# Recognition of an Archangiaceae ester cyclase by a minibinder

The target is an ester cyclase from Archangiaceae.

Target sequence: MSLENHKKLVRRYFEEVIDGRADVLDELFTPGCVIHRLELPEPIQGLEQMRMFLEMSRYSIQQTRTTLHRLVAEGDTVAAHLTHHVTFAGMISTPFGAKDVAGQSVQWSAMVFFRIADGKIAEEWVNRDELGILAQVGLVQRP

Starting binder sequence: MRRRRRRRIAAKPVRLDGKLYFVLIVYDLDTGSVSGEIYDADDGSMEPVEEIDEEELEELLRN

A model of the two together, with the target as the first chain:
Amino acid sequence: MSLENHKKLVRRYFEEVIDGRADVLDELFTPGCVIHRLELPEPIQGLEQMRMFLEMSRYSIQQTRTTLHRLVAEGDTVAAHLTHHVTFAGMISTPFGAKDVAGQSVQWSAMVFFRIADGKIAEEWVNRDELGILAQVGLVQRP
Amino acid sequence: MRRRRRRRIAAKPVRLDGKLYFVLIVYDLDTGSVSGEIYDADDGSMEPVEEIDEEELEELLRN
């Protein structure tokens, strides 16, 4: 599979799945996929956990729009730089407690690495601007 | 006459016994009470495996 096809796979993930289309996950991810996110106490392991994660996120997030700034592919790796534009649907859980943020719109950047295997995403590592999120919802003050 | 208007308003991933679960915060719109529903991430069912009261929910969300 070409490096351009690897990029297309990742682009499709951000365009289709992030906006709530969990029914296409098995087209994009290997069955044994592993998703590492810093806010998770354990990695997501496999499509069933990923599907539940996406479904559960809808209680907190009304809408997500993603601007993809850059994709770089090498070997089995794709790296992405992006900004999510999010309107919250309800409460969020933070290290400082739960906060009602329904109707608030925020944005944050993220850096994400993907490992591709068998023409699908096998592993994902997410690093996002958590401080920026907390500042926009008023839980911290940036210097 | 409508009874039990409940809204699921947030989900938090938690670790219990080395496994991933999701805790769904449930708000009763009629009484203002808060409770939790626990979902096993390895169970393909979208049915909670446990319901917990507000005190248990607060303890669980504290990590």
């Amino acid at each position: 599979m070409s490096l351009e096809n690897h990029k297309k796979l990742v682009r499709r993930y951000f365009e289709e799945v992030i906006d709530g289309r969990a029914d296409v996950l098995d087209e994009l991810f290997t069955p044994g996929c592993v998703i590492h996110r810093l806010e998770l106490p354990e990695p997501i392991q496999g499509l069933e956990q990923m599907r539940m994660f996406l479904e559960m996120s809808r209680y907190s997030i009304q809408q997500t729009r993603t601007t993809l700034h850059r994709l770089v592919a090498e070997g089995d790796t794709v790296a992405a730089h992006l900004t999510h534009h999010v309107t919250f649907a309800g409460m969020i859980s933070t290290p400082f407690g739960a906060k009602d943020v329904a109707g608030q719109s925020v944005q944050w950047s993220a850096m994400v690495f993907f490992r591709i295997a068998d023409g699908k995403i096998a592993e994902e590592w997410v690093n996002r601007d958590e401080l920026g999120i907390l500042a926009q919802v008023g839980l911290v003050q940036r210097p | 006459m409508r009874r039990r208007r409940r809204r699921r308003i947030a989900a938090k991933p938690v670790r219990l016994d080395g496994k991933l679960y999701f805790v769904l915060i449930v708000y009763d719109l009629d009484t203002g009470s808060v409770s939790g529903e626990i979902y096993d991430a390895d169970d393909g069912s979208m049915e909670p495996v446990e319901e917990i009261d507000e005190e248990e929910l607060e303890e669980l969300l504290r990590n």

Every structure and binding outcome described here is predicted by computation, not measured.

## Design 1

With glutamate in place of Tyr39 and histidine in place of Asp40, both in the binder's third strand, predicted binding is much weaker. Tyr39 originally rests against target Met52 and Met56, while Asp40 only grazes Met52. The variant has no reliable pose, but a charge probably suits this nonpolar patch poorly. The starting binder remains the incumbent, the best design so far.

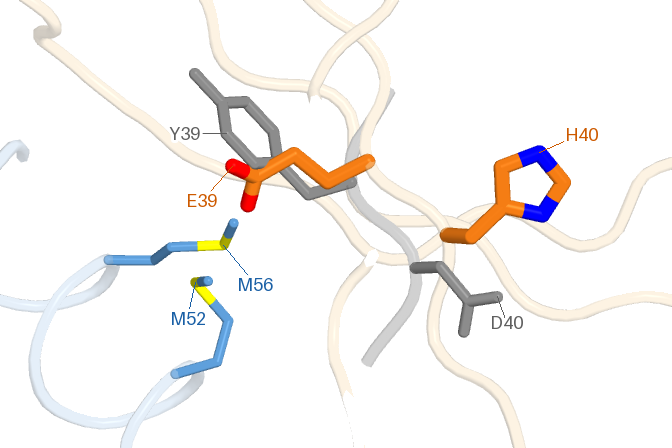
Glutamate in place of Tyr39 and histidine in place of Asp40 near target Met52 and Met56, with old side chains gray, new ones orange and target residues blue. Throughout, dashed lines are the polar contacts of just the one model drawn; only those that persist from model to model count as bonds in the text.

## Design 2

Valine in place of Ile9, glutamine in place of Ala10, phenylalanine in place of Leu20 and alanine in place of Asp43 are tolerated by the calculation, without gain. In the first strand, Val9 keeps a backbone hydrogen bond with target Met91, and Gln10 adds a hydrogen bond to target Ser93. In the second, Phe20 extends leucine's reach from target Pro41 and Ile44 to Gln49. Losses elsewhere may offset these additions, and the incumbent stays.

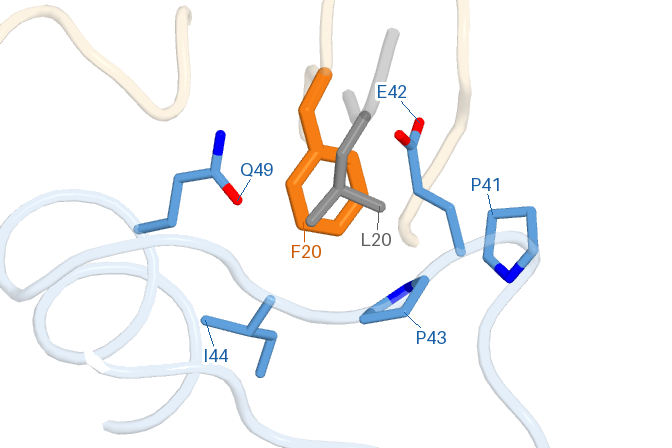
Phenylalanine in place of Leu20, with target Pro41, Ile44 and Gln49.

## Design 3

Tyrosine in place of Arg7 and threonine in place of Ser45 make the binder less likely to bind, by the model. Arg7, in the first strand, hydrogen-bonds to the backbone of target Ala89; the loop residue Ser45 hardly reaches the target. Losing that bond may matter, though the new pose is too uncertain to tell.

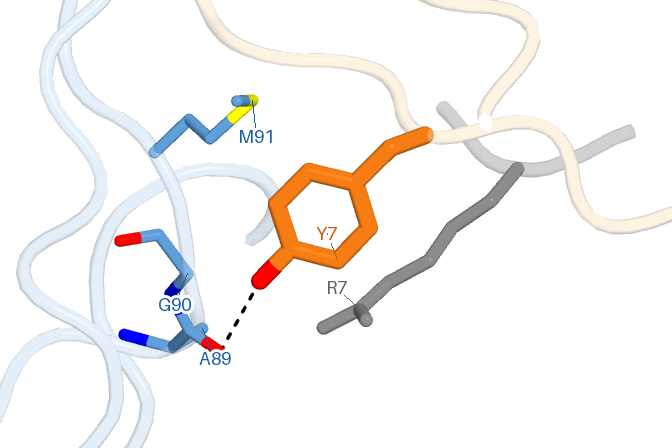
Tyrosine in place of Arg7, beside target Ala89, Gly90 and Met91.

## Design 4

Valine in place of Ile9 and leucine in place of Ala11 are predicted to stabilize the complex greatly. Ala11 reaches only Met56 of the target helix, whereas leucine also meets Phe53, plausibly burying more nonpolar surface. Position 9 trades its contacts with target Met91 for Tyr59. Valine brings no gain in Design 2, which points to leucine without isolating it. This design becomes the incumbent.

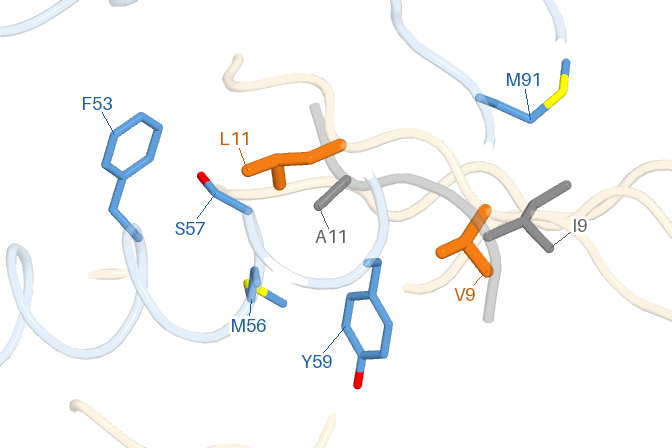
Valine in place of Ile9 and leucine in place of Ala11, with target Phe53, Met56, Tyr59 and Met91.

## Design 5

Arginine in place of Leu11 and methionine in place of Tyr39 are strongly disfavored by the calculation. Both original residues lie against target Met56, with Leu11 also on Phe53 and Tyr39 on Met52. No dependable pose emerges, but burying arginine's charge in this hydrophobic patch is probably costly.

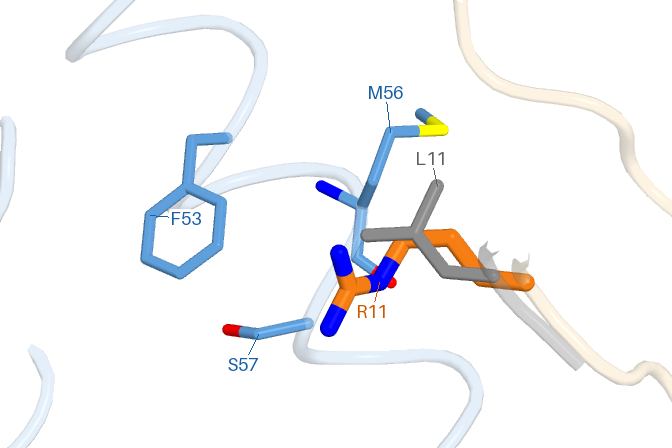
Arginine in place of Leu11, facing target Phe53, Met56 and Ser57.

## Design 6

With valine in place of Arg8 and leucine in place of Arg15, the binder is far less likely to bind, by the model. These first-strand arginines form salt bridges with target Asp100 and Glu42, respectively. The variant cannot be placed with confidence, but neither nonpolar replacement can pair with a carboxylate.

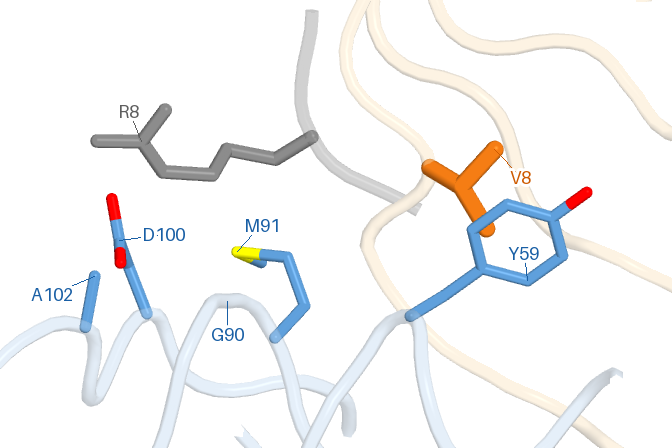
Valine in place of Arg8, overlaid on the earlier design's pose, with target Gly90, Met91 and Asp100.

## Design 7

Histidine in place of Lys12 and tyrosine in place of Met46 are predicted to be advantageous. Lys12 only brushes target Ser93; histidine lies against it and forms a hydrogen bond. In the binder's loop, Met46 contacts target Met52 and Met56, while tyrosine covers Met52 and hydrogen-bonds to Glu55. A ring bearing a hydroxyl seems suited to this mixed surface, although either change could be responsible. Both pass into the new incumbent.

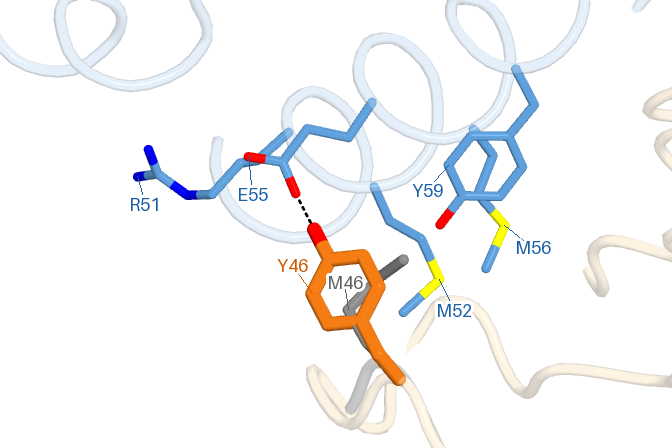
Tyrosine in place of Met46, with target Met52, Glu55 and Met56.

## Design 8

Glutamate in place of Ser33 and arginine in place of Tyr46 leave predicted binding about the same. Position 33, in the third strand, makes no lasting target contact either way. Arg46 still lies on target Met52 and forms a salt bridge with Glu55, apparently a fair exchange for tyrosine's hydrogen bond. The incumbent is retained.

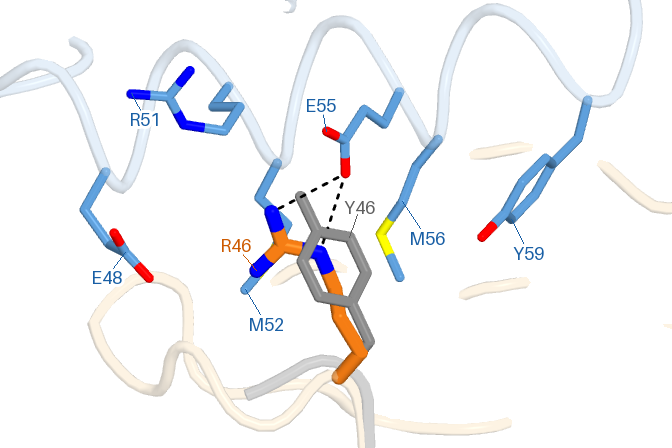
Arginine in place of Tyr46, with target Met52 and Glu55.

## Design 9

Methionine in place of Leu11 and glutamate in place of Asp40 are predicted to destabilize the complex. Met11 keeps leucine's partners, target Phe53, Met56 and Ser57, and adds a backbone hydrogen bond to Ser60. Position 40 remains marginal. Binder Arg8 loses its salt bridge with target Asp100, but the local contacts do not explain the decline.

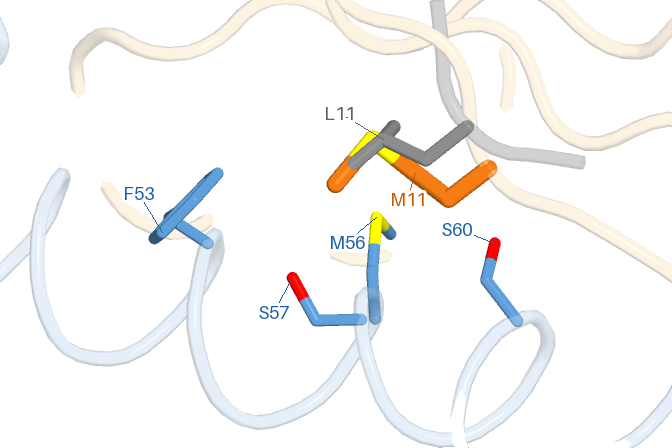
Methionine in place of Leu11, among target Phe53, Met56, Ser57 and Ser60.

## Design 10

Predicted binding is weaker with tyrosine in place of Leu24 and phenylalanine in place of Tyr46. In the second strand, Tyr24 keeps leucine's contact with target Tyr59 and adds a hydrogen bond to the Met56 backbone. Phe46 still covers target Met52 but lacks the hydroxyl that bonds to Glu55, a possible cause of the loss.

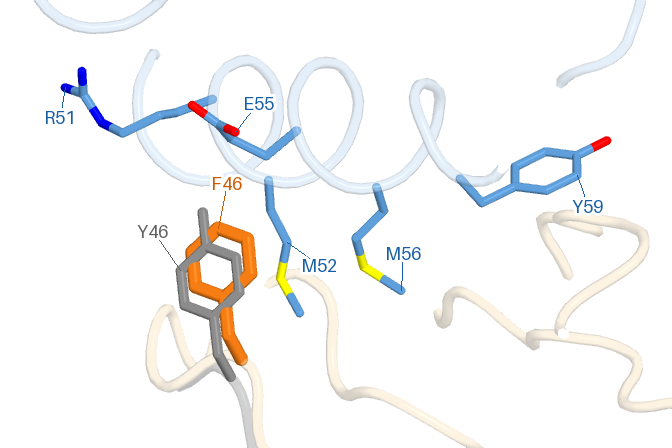
Phenylalanine in place of Tyr46, with target Met52, Glu55 and Met56.

## Design 11

The calculation disfavors glutamine in place of Ala10 together with valine in place of Leu11. Gln10 hydrogen-bonds to target Ser93 but gives up alanine's contact with Ile92. Val11 touches target Met56 and Tyr59 while losing Phe53 and Ser57, suggesting that it is too short for leucine's site.

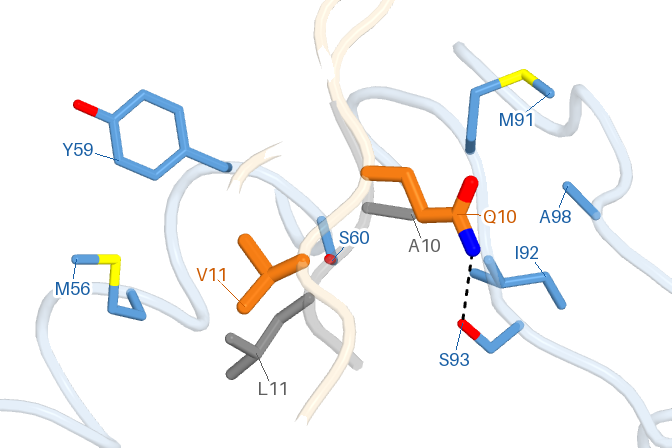
Valine in place of Leu11 and glutamine in place of Ala10, with target Met56, Tyr59, Met91 and Ser93.

## Design 12

With phenylalanine in place of Met1, lysine in place of Arg3, serine in place of Arg15 and leucine in place of Tyr27, predicted binding is stronger. Positions 1 and 3 make no steady target contact. Ser15 stays against target Pro41 and Glu42, replacing the salt bridge with a hydrogen bond, while Leu27 drops tyrosine's contact with target Met91. Binder Leu11 gains a backbone hydrogen bond to target Ser60, and Arg8 loses its salt bridge. The source of the gain is unclear, and all four changes enter the incumbent.

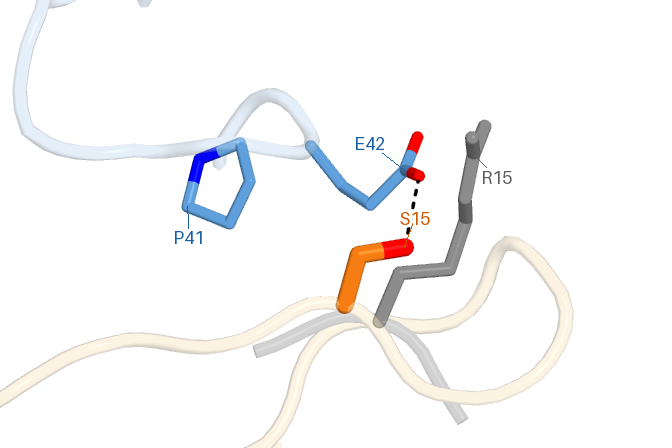
Serine in place of Arg15, beside target Pro41 and Glu42.

## Design 13

Valine in place of Ile38 and glutamine in place of Asn63 are neutral in the calculation. These conservative changes, in the third strand and at the chain's end, make no steady target contact before or after. Neither is kept.

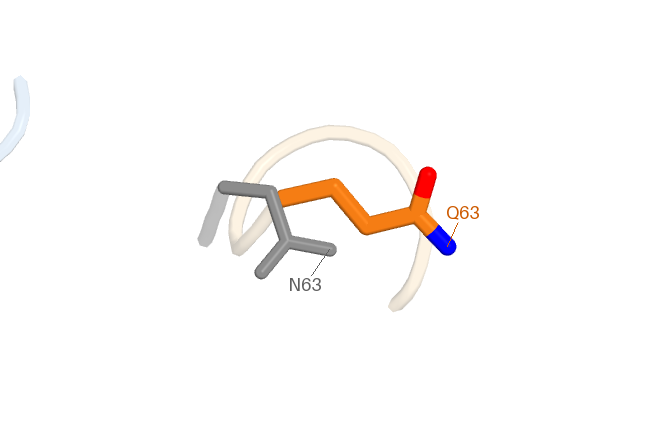
Glutamine in place of Asn63, with no target residue near enough to draw.

## Design 14

Isoleucine in place of Val14 and threonine in place of Ser35 are predicted to make little difference. Either side chain at first-strand position 14 only skims target Pro41, and position 35 stays off the interface. The added carbons apparently find little to bury, and the incumbent stands.

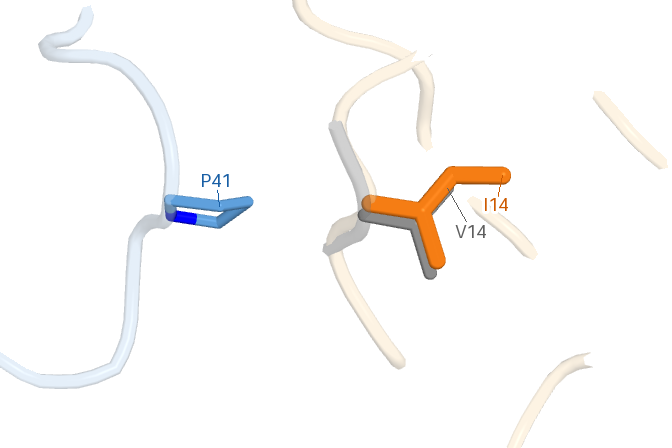
Isoleucine in place of Val14, near target Pro41.

## Design 15

Leucine in place of Val9 and leucine in place of Asp43 are predicted to be damaging. Leu9 still touches target Met91 but loses the backbone hydrogen bond with it, and the loop residue Leu43 loses aspartate's faint contact with target Met52. Valine's β-branched shape may better support pairing between the strands.

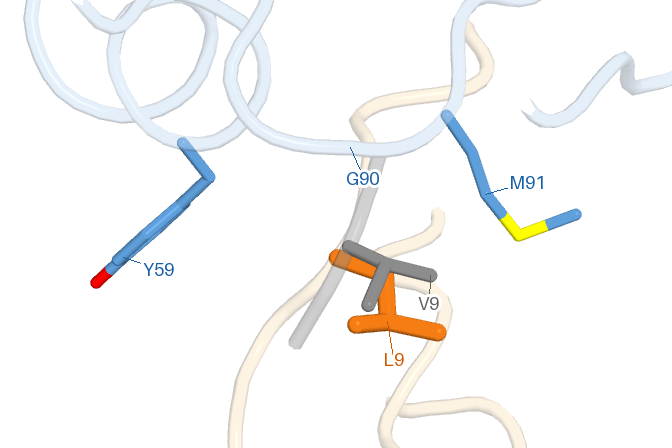
Leucine in place of Val9, with target Tyr59, Gly90 and Met91.

## Design 16

Leucine in place of Ala10 and glutamate in place of Tyr46 are predicted to destabilize the complex severely. Leu10 extends alanine's contact from target Met91 to Ile92 and Ser93. Glu46, however, loses tyrosine's hold on target Met52 and Glu55. Repulsion from Glu55 is a likely reason, consistent with arginine being tolerated here.

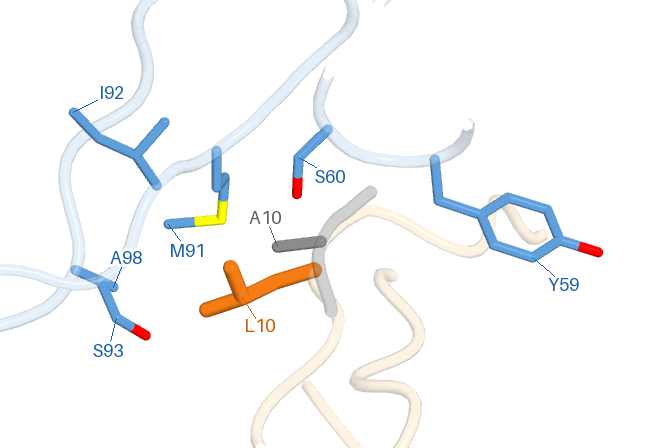
Leucine in place of Ala10, with target Met91, Ile92 and Ser93.

## Design 17

Threonine in place of His12, valine in place of Phe22, tryptophan in place of Ile25 and glutamine in place of Ala41 make predicted binding much weaker. In the incumbent, second-strand Phe22 spans target Met52, Phe53 and Met56, loop residue Ala41 sits against target Gln49, and His12 and Ile25 just reach target Ser93. Removing the central ring may leave a gap, but without a trustworthy pose the cause stays open.

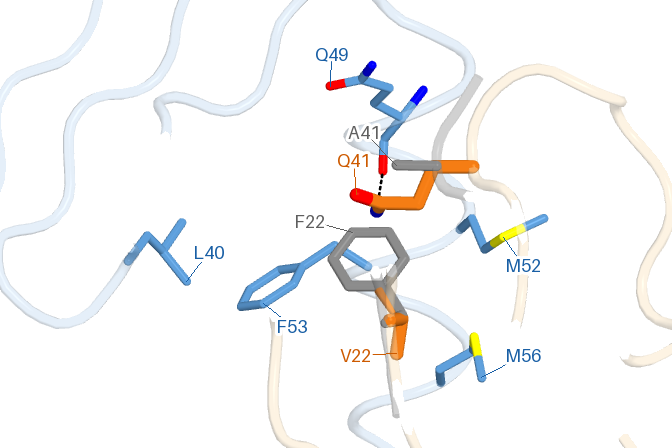
Glutamine in place of Ala41 and valine in place of Phe22, with target Gln49, Met52, Phe53 and Met56.

## Design 18

Glycine in place of Ala10, glutamate in place of Pro13, methionine in place of Tyr39 and leucine in place of Asp43 lower the modelled likelihood of binding. Gly10 keeps only a trace of alanine's contact with target Met91, and its flexibility may loosen the strand. Glu13 still meets target Leu40, Met39 adds target Met52 to Met56, and Leu43 has no steady partner. No single cause stands out.

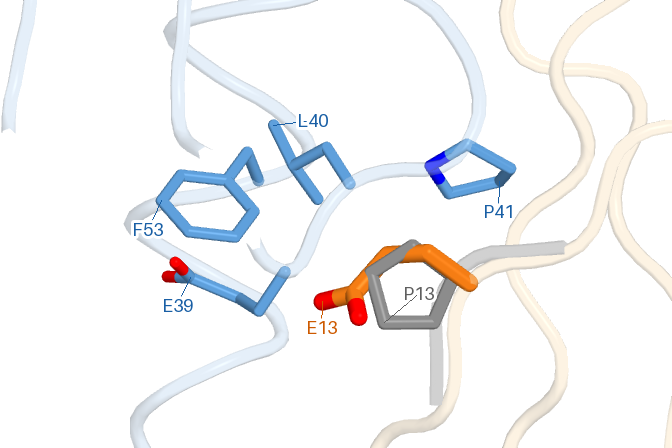
Glutamate in place of Pro13, near target Glu39, Leu40 and Pro41.

## Design 19

Alanine in place of Leu11 and glycine in place of Asp42 are predicted to be highly damaging. Ala11 retains target Met56 but loses Phe53, Ser57 and the backbone bond to Ser60. In the loop, Gly42 forfeits aspartate's hydrogen bond to target Gln49. Both losses may contribute, and the first echoes Design 4 in reverse.

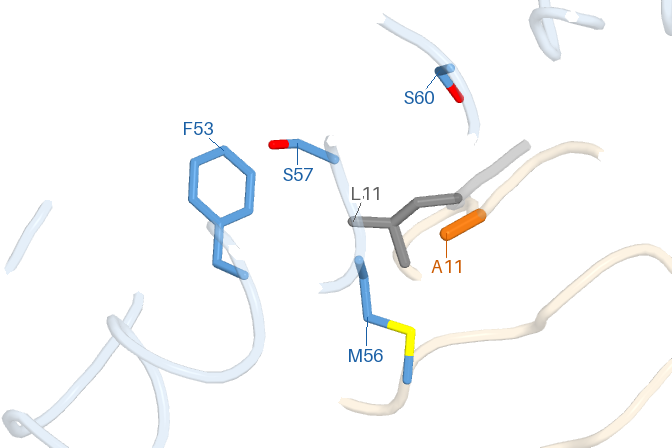
Alanine in place of Leu11, with target Phe53, Met56, Ser57 and Ser60.

## What the target asks of a binder

Design 12 is the best overall, with a confidently modelled interface and much stronger predicted binding than the starting binder.

Final binder sequence: FRKRRRRRVALHPVSLDGKLYFVLIVLDLDTGSVSGEIYDADDGSYEPVEEIDEEELEELLRN

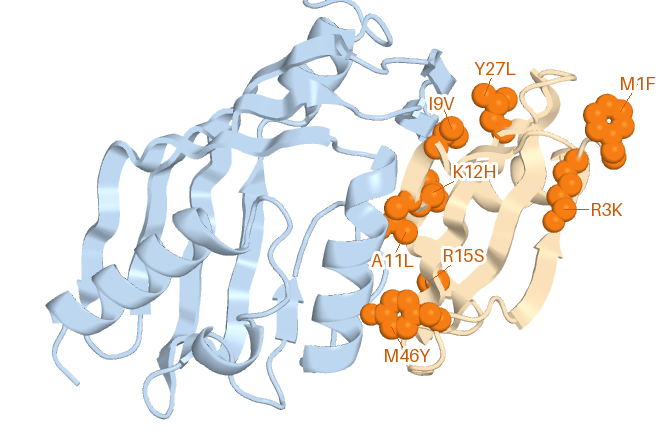
The final complex, with the target pale blue, the binder pale orange and side chains that differ from the start as orange spheres.

The predictions favor nonpolar cover for the target helix bearing Met52, Phe53, Met56 and Tyr59, supplied by binder Leu11, Phe22, Leu24 and Tyr39. Leucine is preferred at position 11: designs with alanine, valine, methionine or arginine there fare worse, though each carries another change. Alongside, binder Val9 pairs its backbone with target Met91, which Ala10 also touches, while binder Pro13 and Leu20 meet target Leu40 and Ile44.

Around this core, the predictions favor polar partners: tyrosine or arginine at binder position 46 for target Glu55, serine or arginine at 15 for target Glu42, and aspartate at 42 for target Gln49. They argue against charge at binder positions 11 and 39, an acid at 46, and smaller side chains at 11 and 22. Conservative changes away from the interface are predicted to offer little.